Interviewer: What surface does this minibinder cover?

Designer: A largely helical patch and neighbouring loop on the sulfurtransferase TusA from Pseudomonadota, where hydrophobic side chains lie among charged ones. All structures and outcomes here are computed predictions, not measurements.

Interviewer: The target sequence is: MAHYDLDARRLLCPMPVIKTQNMAKKLAHGDTLTVLATDPGAKHDLPCWCRINGHKLIECKDLDGEIHITLELIKD

The starting binder is: SRELRRRLKRYFEPRFDEIRDQIVDVFGDDDDDDDDDLSDDELFDKFIDSLVELFRKFAPHSISFARLARAVFNQ

Folding the sequences together gives this model.
Amino acid sequence: MAHYDLDARRLLCPMPVIKTQNMAKKLAHGDTLTVLATDPGAKHDLPCWCRINGHKLIECKDLDGEIHITLELIKD
Amino acid sequence: SRELRRRLKRYFEPRFDEIRDQIVDVFGDDDDDDDDDLSDDELFDKFIDSLVELFRKFAPHSISFARLARAVFNQ
């Protein structure tokens, strides 16, 4: 199990979701990924993307306009 | 779908200059010395491919993609 950070802070929707999807393709089952975003839409879209793809949402925090979403990759 | 891809290209192609830096951020880490960086056409195609993939699985569940779909299919 490895832990990764992904910087999506300069990106507007839908780009944070695209960047997350691209990174998730490279990760293994049980890896965790923390996505950093500033577009308010990412707070809705990233947890939704996580659910639809069957990954585990660990945490979603909004820290003074910086959104931190941590997910665990579930790959069967 | 070919129709979805065509509509996404039609919508985003005139907007490419506005989003180019973000596309480069997402797709442009292919830093080969003697291979040129991805051309603008290649970057745009990668972006459109990713959108098509997201539309198939994700768009029915996302407010931001529902708005995009409306803009794309009303053009």
């Amino acid at each position: 199990m490895a832990h990764y950070d992904l910087d999506a802070r300069r990106l507007l929707c839908p780009m944070p979701v695209i960047k997350t999807q691209n990174m998730a393709k490279k990760l293994a089952h049980g890896d965790t990924l923390t996505v950093l975003a500033t577009d308010p839409g990412a707070k809705h879209d990233l947890p939704c993307w996580c659910r639809i793809n069957g990954h585990k949402l660990i945490e979603c925090k909004d820290l003074d306009g910086e959104i931190h979403i941590t997910l665990e990759l579930i790959k069967d | 779908s070919r129709e979805l891809r065509r509509r996404l290209k039609r919508y985003f192609e005139p907007r490419f200059d506005e989003i180019r830096d973000q596309i480069v951020d997402v797709f442009g880490d292919d830093d080969d010395d003697d291979d040129d960086d991805l051309s603008d056409d290649e970057l745009f195609d990668k972006f459109i491919d990713s959108l098509v993939e997201l539309f198939r699985k994700f768009a029915p569940h996302s407010i931001s993609f529902a708005r995009l779909a409306r803009a794309v299919f009303n053009q």

Each step changes the incumbent, the best binder so far. What about aspartate in place of Glu53, which reaches from helix 2 to target Gln21 and Lys25?

Designer: Computed binding holds level, so the incumbent stays. The shorter acid keeps the Gln21 hydrogen bond but loses the Lys25 salt bridge, suggesting that bridge contributes little.

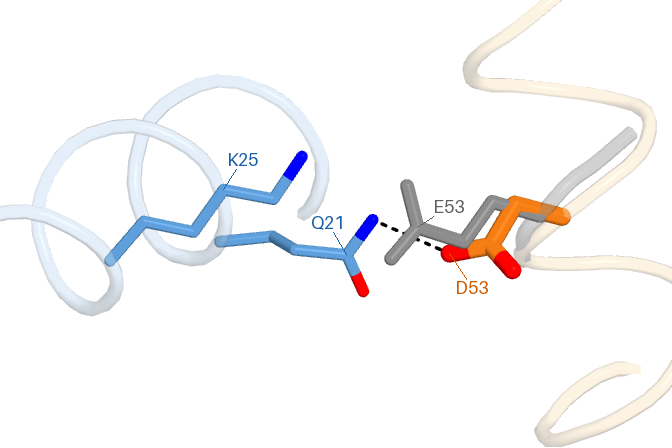
Aspartate in place of Glu53 near target Gln21 and Lys25, with the old side chain gray, the new orange and target residues blue. Only one of the repeated predictions is pictured each time, with dashes for its possible hydrogen bonds; the text follows the consensus of the predictions, so the two can differ.

Interviewer: And methionine in place of Lys57, which grazes target Ile52 from helix 2?

Designer: Computed binding is about the same, and lysine stays. Methionine only brushes target Gln21, Ile52 and Asn53, probably burying too little to matter.

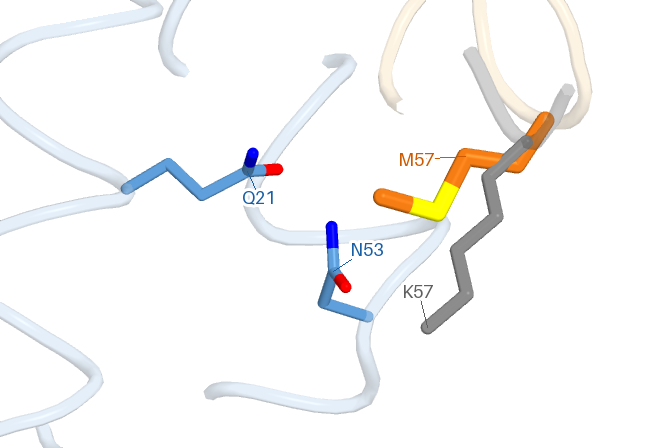
Methionine in place of Lys57, near target Gln21 and Asn53.

Interviewer: What about leucine in place of Phe27 in helix 1, with asparagine in place of Leu51 in helix 2? Both originals rest against target Ile18.

Designer: Computed binding goes down. Leu27 merely skims target Asn22, and Asn51 target Pro14 and Ile18. Thinner hydrophobic cover on Ile18 may be responsible, though neither change is isolated.

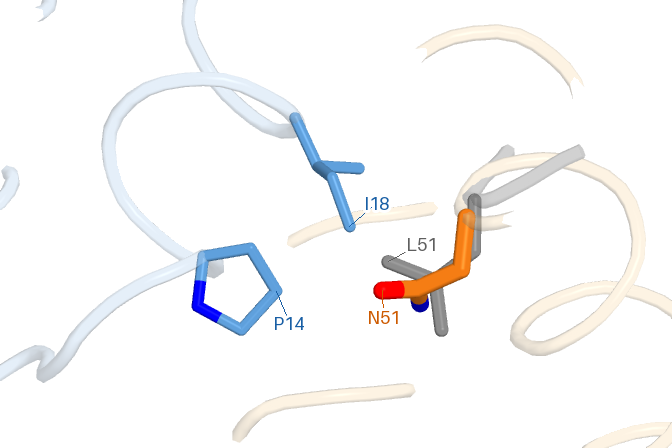
Asparagine in place of Leu51, near target Pro14 and Ile18.

Interviewer: Next is tyrosine in place of Gln22, with methionine in place of His61. The helix 1 glutamine meets target Leu11 and Met15 and hydrogen-bonds to the Leu12 backbone; the loop histidine touches target Ile52.

Designer: Computed binding goes down sharply. Both replacements keep those side-chain contacts, and the Met61 backbone bonds to target His44. However, the Leu12 bond disappears and binder Val26 leaves target Leu11 and Met15, so helix 1 may sit less snugly.

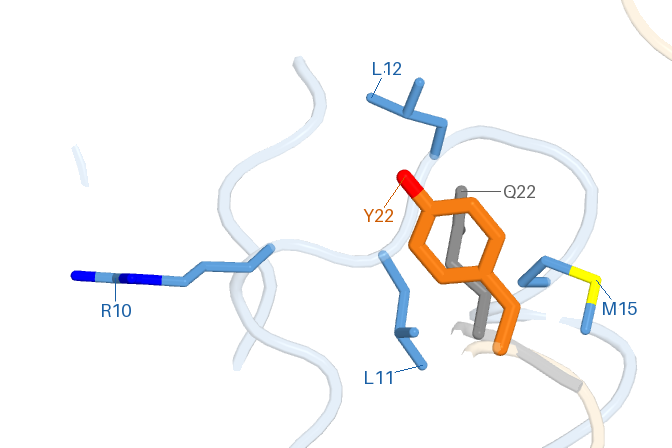
Tyrosine in place of Gln22, near target Arg10, Leu11, Leu12 and Met15.

Interviewer: How about tryptophan in place of Ile23, glutamine in place of Glu53 and arginine in place of Phe58? Ile23 touches target Met15, and Glu53 target Gln21 and Lys25. Phe58, in helix 2, lies among target Val17, Asp45, Cys48, Trp49 and Ile52.

Designer: There is a large drop in computed binding. The binder cannot be placed reliably, so contacts offer no explanation. Extra bulk at 23 or charge in a mostly hydrophobic site at 58 could be responsible.

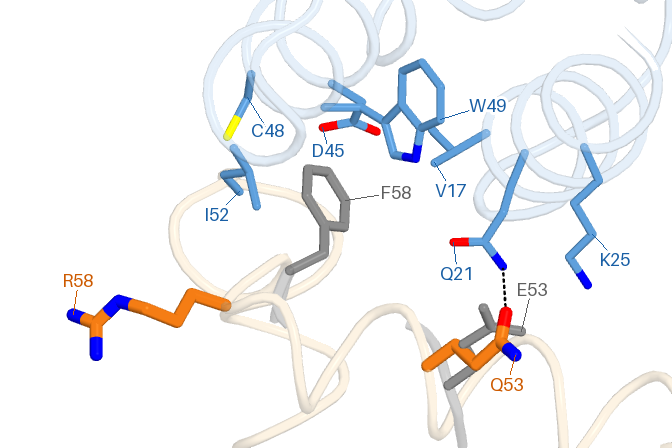
Arginine in place of Phe58 and glutamine in place of Glu53, with target Gln21, Lys25, Cys48 and Trp49.

Interviewer: And alanine in place of Leu51, with aspartate in place of Leu54? Both helix 2 leucines cover target Ile18, and Leu54 also meets target Val17 and Gln21.

Designer: Down goes computed binding. Both replacements make only glancing contact. A carboxylate facing Val17 and Ile18 plausibly sheds water without compensation, but alanine's share is unknown.

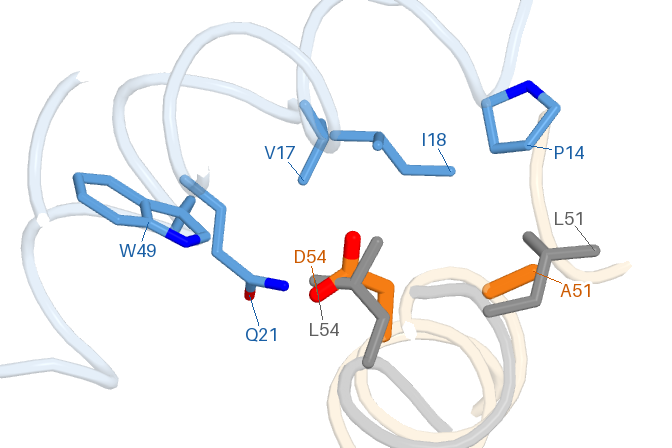
Aspartate in place of Leu54 and alanine in place of Leu51, near target Val17, Ile18 and Gln21.

Interviewer: What of tryptophan in place of Val26 and asparagine in place of Ser62? The helix 1 valine nestles against target Leu11, Met15 and Lys19; the loop serine hydrogen-bonds to target Asp45.

Designer: Computed binding goes far down, with no dependable arrangement of the complex. The indole may be too large for valine's space, or asparagine may disturb the loop.

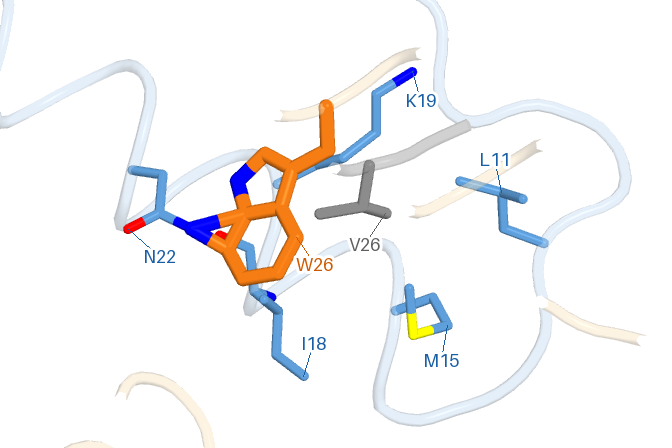
Tryptophan in place of Val26, with target Leu11, Met15 and Lys19.

Interviewer: Then come valine in place of Gln22, tyrosine in place of Asp25 and valine in place of Lys57. Gln22 bonds to the target's Leu12 backbone, Asp25 touches target Leu11 and pairs with Lys19, and Lys57 grazes target Ile52.

Designer: Computed binding falls steeply. Tyr25 hydrogen-bonds to target Lys19 and the Asp7 backbone, and Val57 meets target Ile52, but Val22 retains only target Met15. Both replacements of Gln22 lose the backbone bond, which hints that it matters, although neither comes alone.

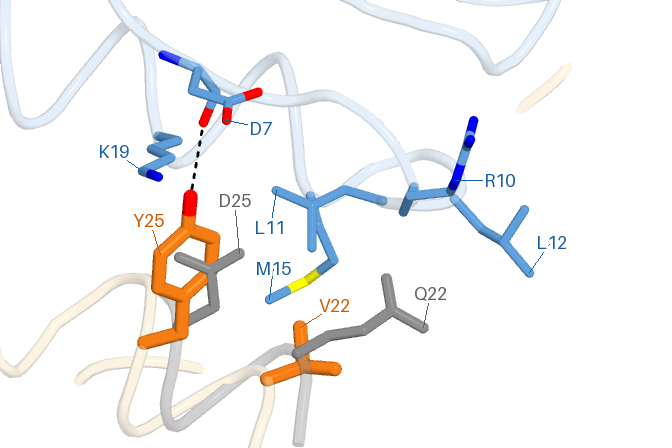
Tyrosine in place of Asp25 and valine in place of Gln22, near target Asp7, Leu12, Met15 and Lys19.

Interviewer: What about tyrosine in place of Phe27, beside target Ile18, and proline in place of Phe65, which covers target Pro14 from helix 3?

Designer: That sends computed binding down. Tyr27 turns to hydrogen-bond with target Asn22, Pro65 makes no lasting contact, and binder Ser62 loses target Asp45. Lost hydrophobic cover is a likely cause, and proline may also distort the helix.

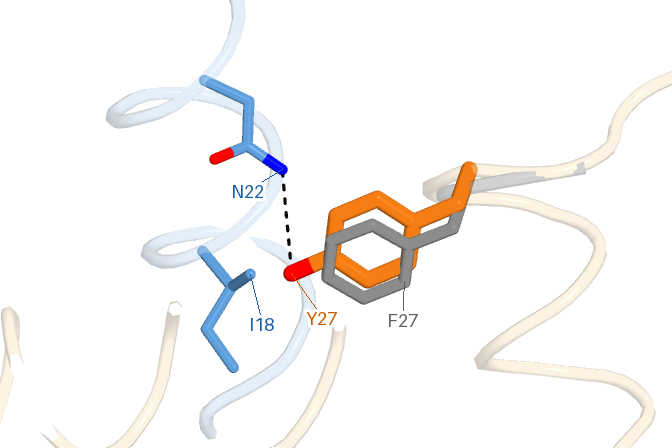
Tyrosine in place of Phe27, near target Ile18 and Asn22.

Interviewer: And methionine in place of Val26, against target Leu11, Met15 and Lys19, with leucine in place of Lys57, at the edge of target Ile52?

Designer: Computed binding goes down. Met26 trades target Leu11 for Ile18, binder Gln22 loses target Met15, and Leu57 stays peripheral. As with tryptophan, a larger residue at 26 may crowd helix 1.

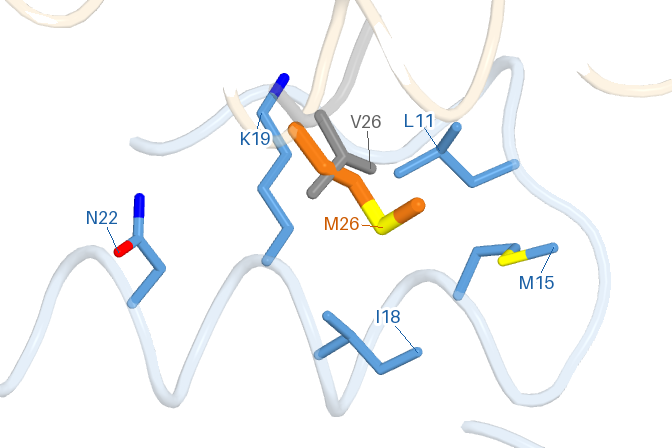
Methionine in place of Val26, near target Leu11, Met15, Ile18 and Lys19.

Interviewer: How about glycine in place of Lys57 alone, given lysine's faint contact with target Ile52?

Designer: Computed binding hardly moves, leaving the starting design as incumbent. Glycine also just brushes Ile52, so this side chain seems dispensable.

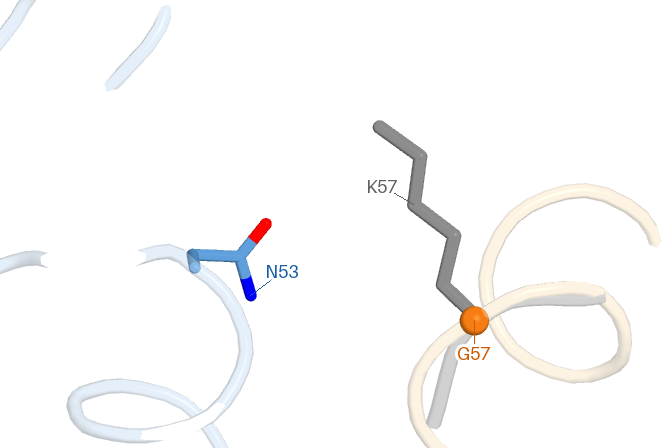
Glycine in place of Lys57, near target Asn53.

Interviewer: And methionine in place of Phe58, the ring among target Val17, Asp45, Cys48, Trp49 and Ile52?

Designer: Computed binding goes up, making this the incumbent. Met58 settles against target Cys48 and Trp49, while binder Lys57 closes on target Ile52. Methionine touches less, so contacts alone don't explain the gain; a flexible chain may fit more comfortably than a rigid ring.

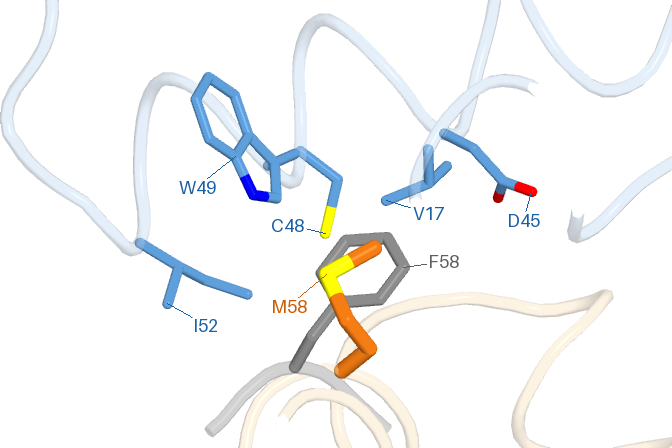
Methionine in place of Phe58, near target Val17, Asp45, Cys48, Trp49 and Ile52.

Interviewer: What about asparagine in place of Asp25, salt-bridged to target Lys19, with aspartate in place of Leu51, against target Ile18?

Designer: Computed binding rises, and both changes carry forward. Asn25 keeps target Leu11 and hydrogen-bonds to Lys19, while Asp51 only skims target Pro14 and Ile18. Binder Ser64 and Phe65 gain target Cys13, and Met58 gains target Asp45, perhaps reflecting a favorable shift. Neither change earns sole credit, but position 51 evidently need not be hydrophobic.

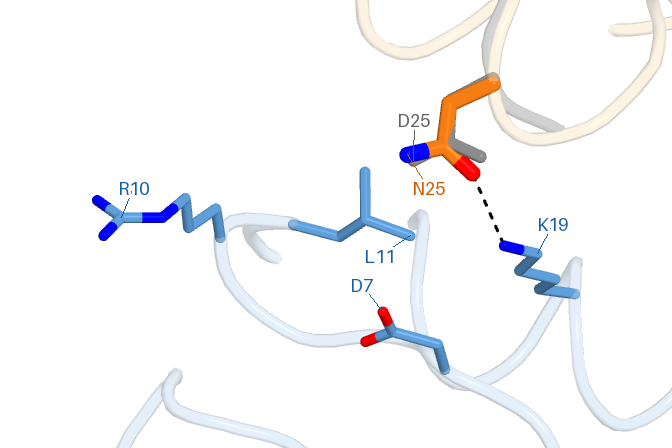
Asparagine in place of Asp25, near target Asp7, Arg10, Leu11 and Lys19.

Interviewer: And isoleucine in place of Val24, a helix 1 residue without steady target contact?

Designer: Computed binding is essentially unchanged, so valine stays. Isoleucine doesn't engage the target either, which probably explains it.

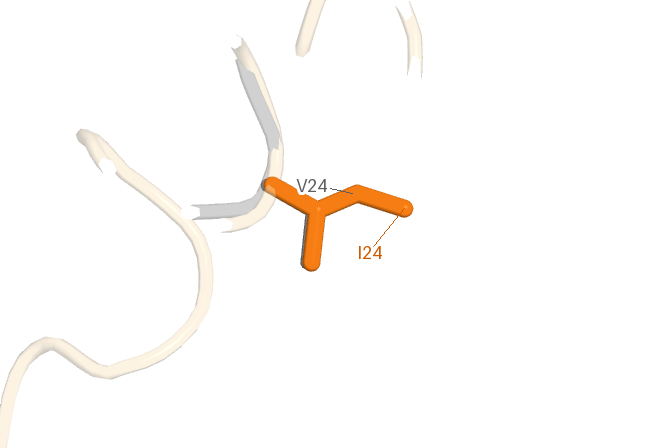
Isoleucine in place of Val24, with no target residue close enough to draw.

Interviewer: How about tyrosine in place of Phe12, leucine in place of Asp51 and isoleucine in place of Leu54? Phe12, in helix 1, has no lasting contact, Asp51 skims target Pro14 and Ile18, and Leu54 covers target Val17 and Ile18.

Designer: Up goes computed binding, and all three join the incumbent. Tyr12 brushes target Pro14, the restored Leu51 sits against target Pro14 and Ile18, and Ile54 keeps its predecessor's partners. Renewed hydrophobic cover at 51 is a plausible reason, though not isolated.

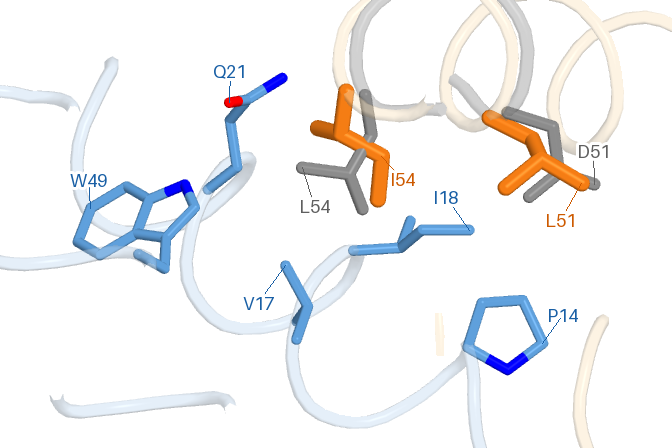
Isoleucine in place of Leu54 and leucine in place of Asp51, near target Pro14, Val17 and Ile18.

Interviewer: And leucine in place of each of Ile19, Ile54 and Met58? Ile19, in helix 1, touches target Met15; Ile54, target Val17 and Ile18; and Met58, target Asp45, Cys48 and Trp49.

Designer: Computed binding goes down, so the incumbent stands. Leu19 keeps target Met15, Leu54 adds target Gln21, and Leu58 trades target Asp45 for Ile52. Meanwhile, binder Phe47 loses target Pro14, and Ser64 and Phe65 lose target Cys13. Shape seems to matter even among similar hydrophobic side chains.

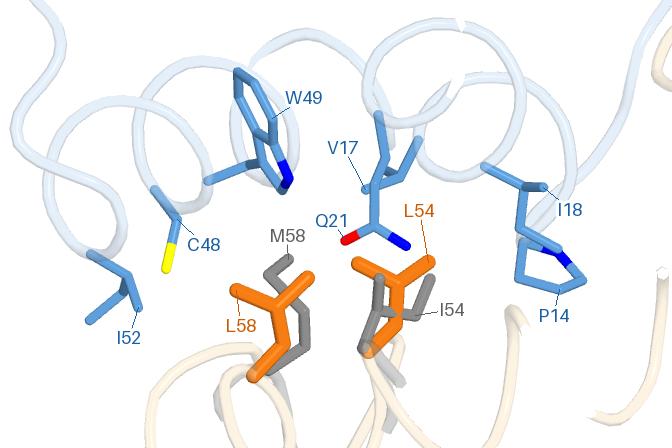
Leucine in place of both Met58 and Ile54, near target Val17, Ile18, Gln21, Cys48, Trp49 and Ile52.

Interviewer: Which design is best overall?

Designer: The one carrying Tyr12, Asn25, Ile54 and Met58, with Leu51 restored. Its computed binding is far above the start's, and its interface is confidently predicted.

Its sequence is: SRELRRRLKRYYEPRFDEIRDQIVNVFGDDDDDDDDDLSDDELFDKFIDSLVEIFRKMAPHSISFARLARAVFNQ

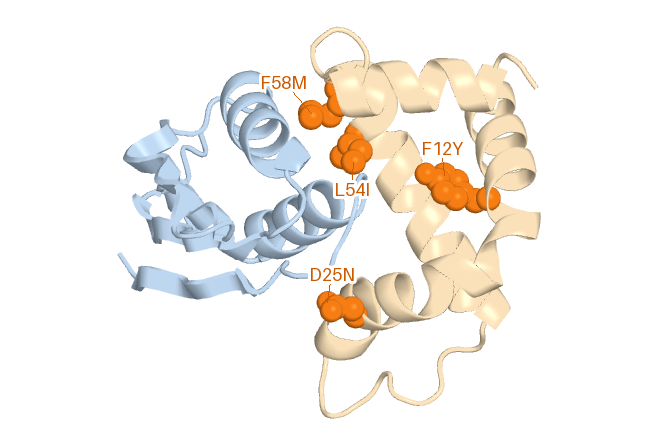
The final complex, with the target pale blue, the binder pale orange and side chains differing from the start as orange spheres.

Interviewer: What does this target want from a binder?

Designer: The predictions favor well-fitted hydrophobic cover over target Pro14, Met15, Val17 and Ile18, supplied by binder Ile19, Val26, Phe27, Phe47, Leu51, Ile54 and Phe65. Methionine at 58, against target Cys48 and Trp49, has the clearest individual support. Around that core they favor hydrogen bonds from binder Gln22 to the target's Leu12 backbone, Asn25 to target Lys19, and Ser62 to target Asp45. Binder positions 24 and 57 appear tolerant, and 53 accepts a shorter acid.

They disfavor replacing Gln22 or Phe27, bulk at 23 or 26, charge at 54 or 58, and proline at 65, although each of those cautions rests on changes made in combination.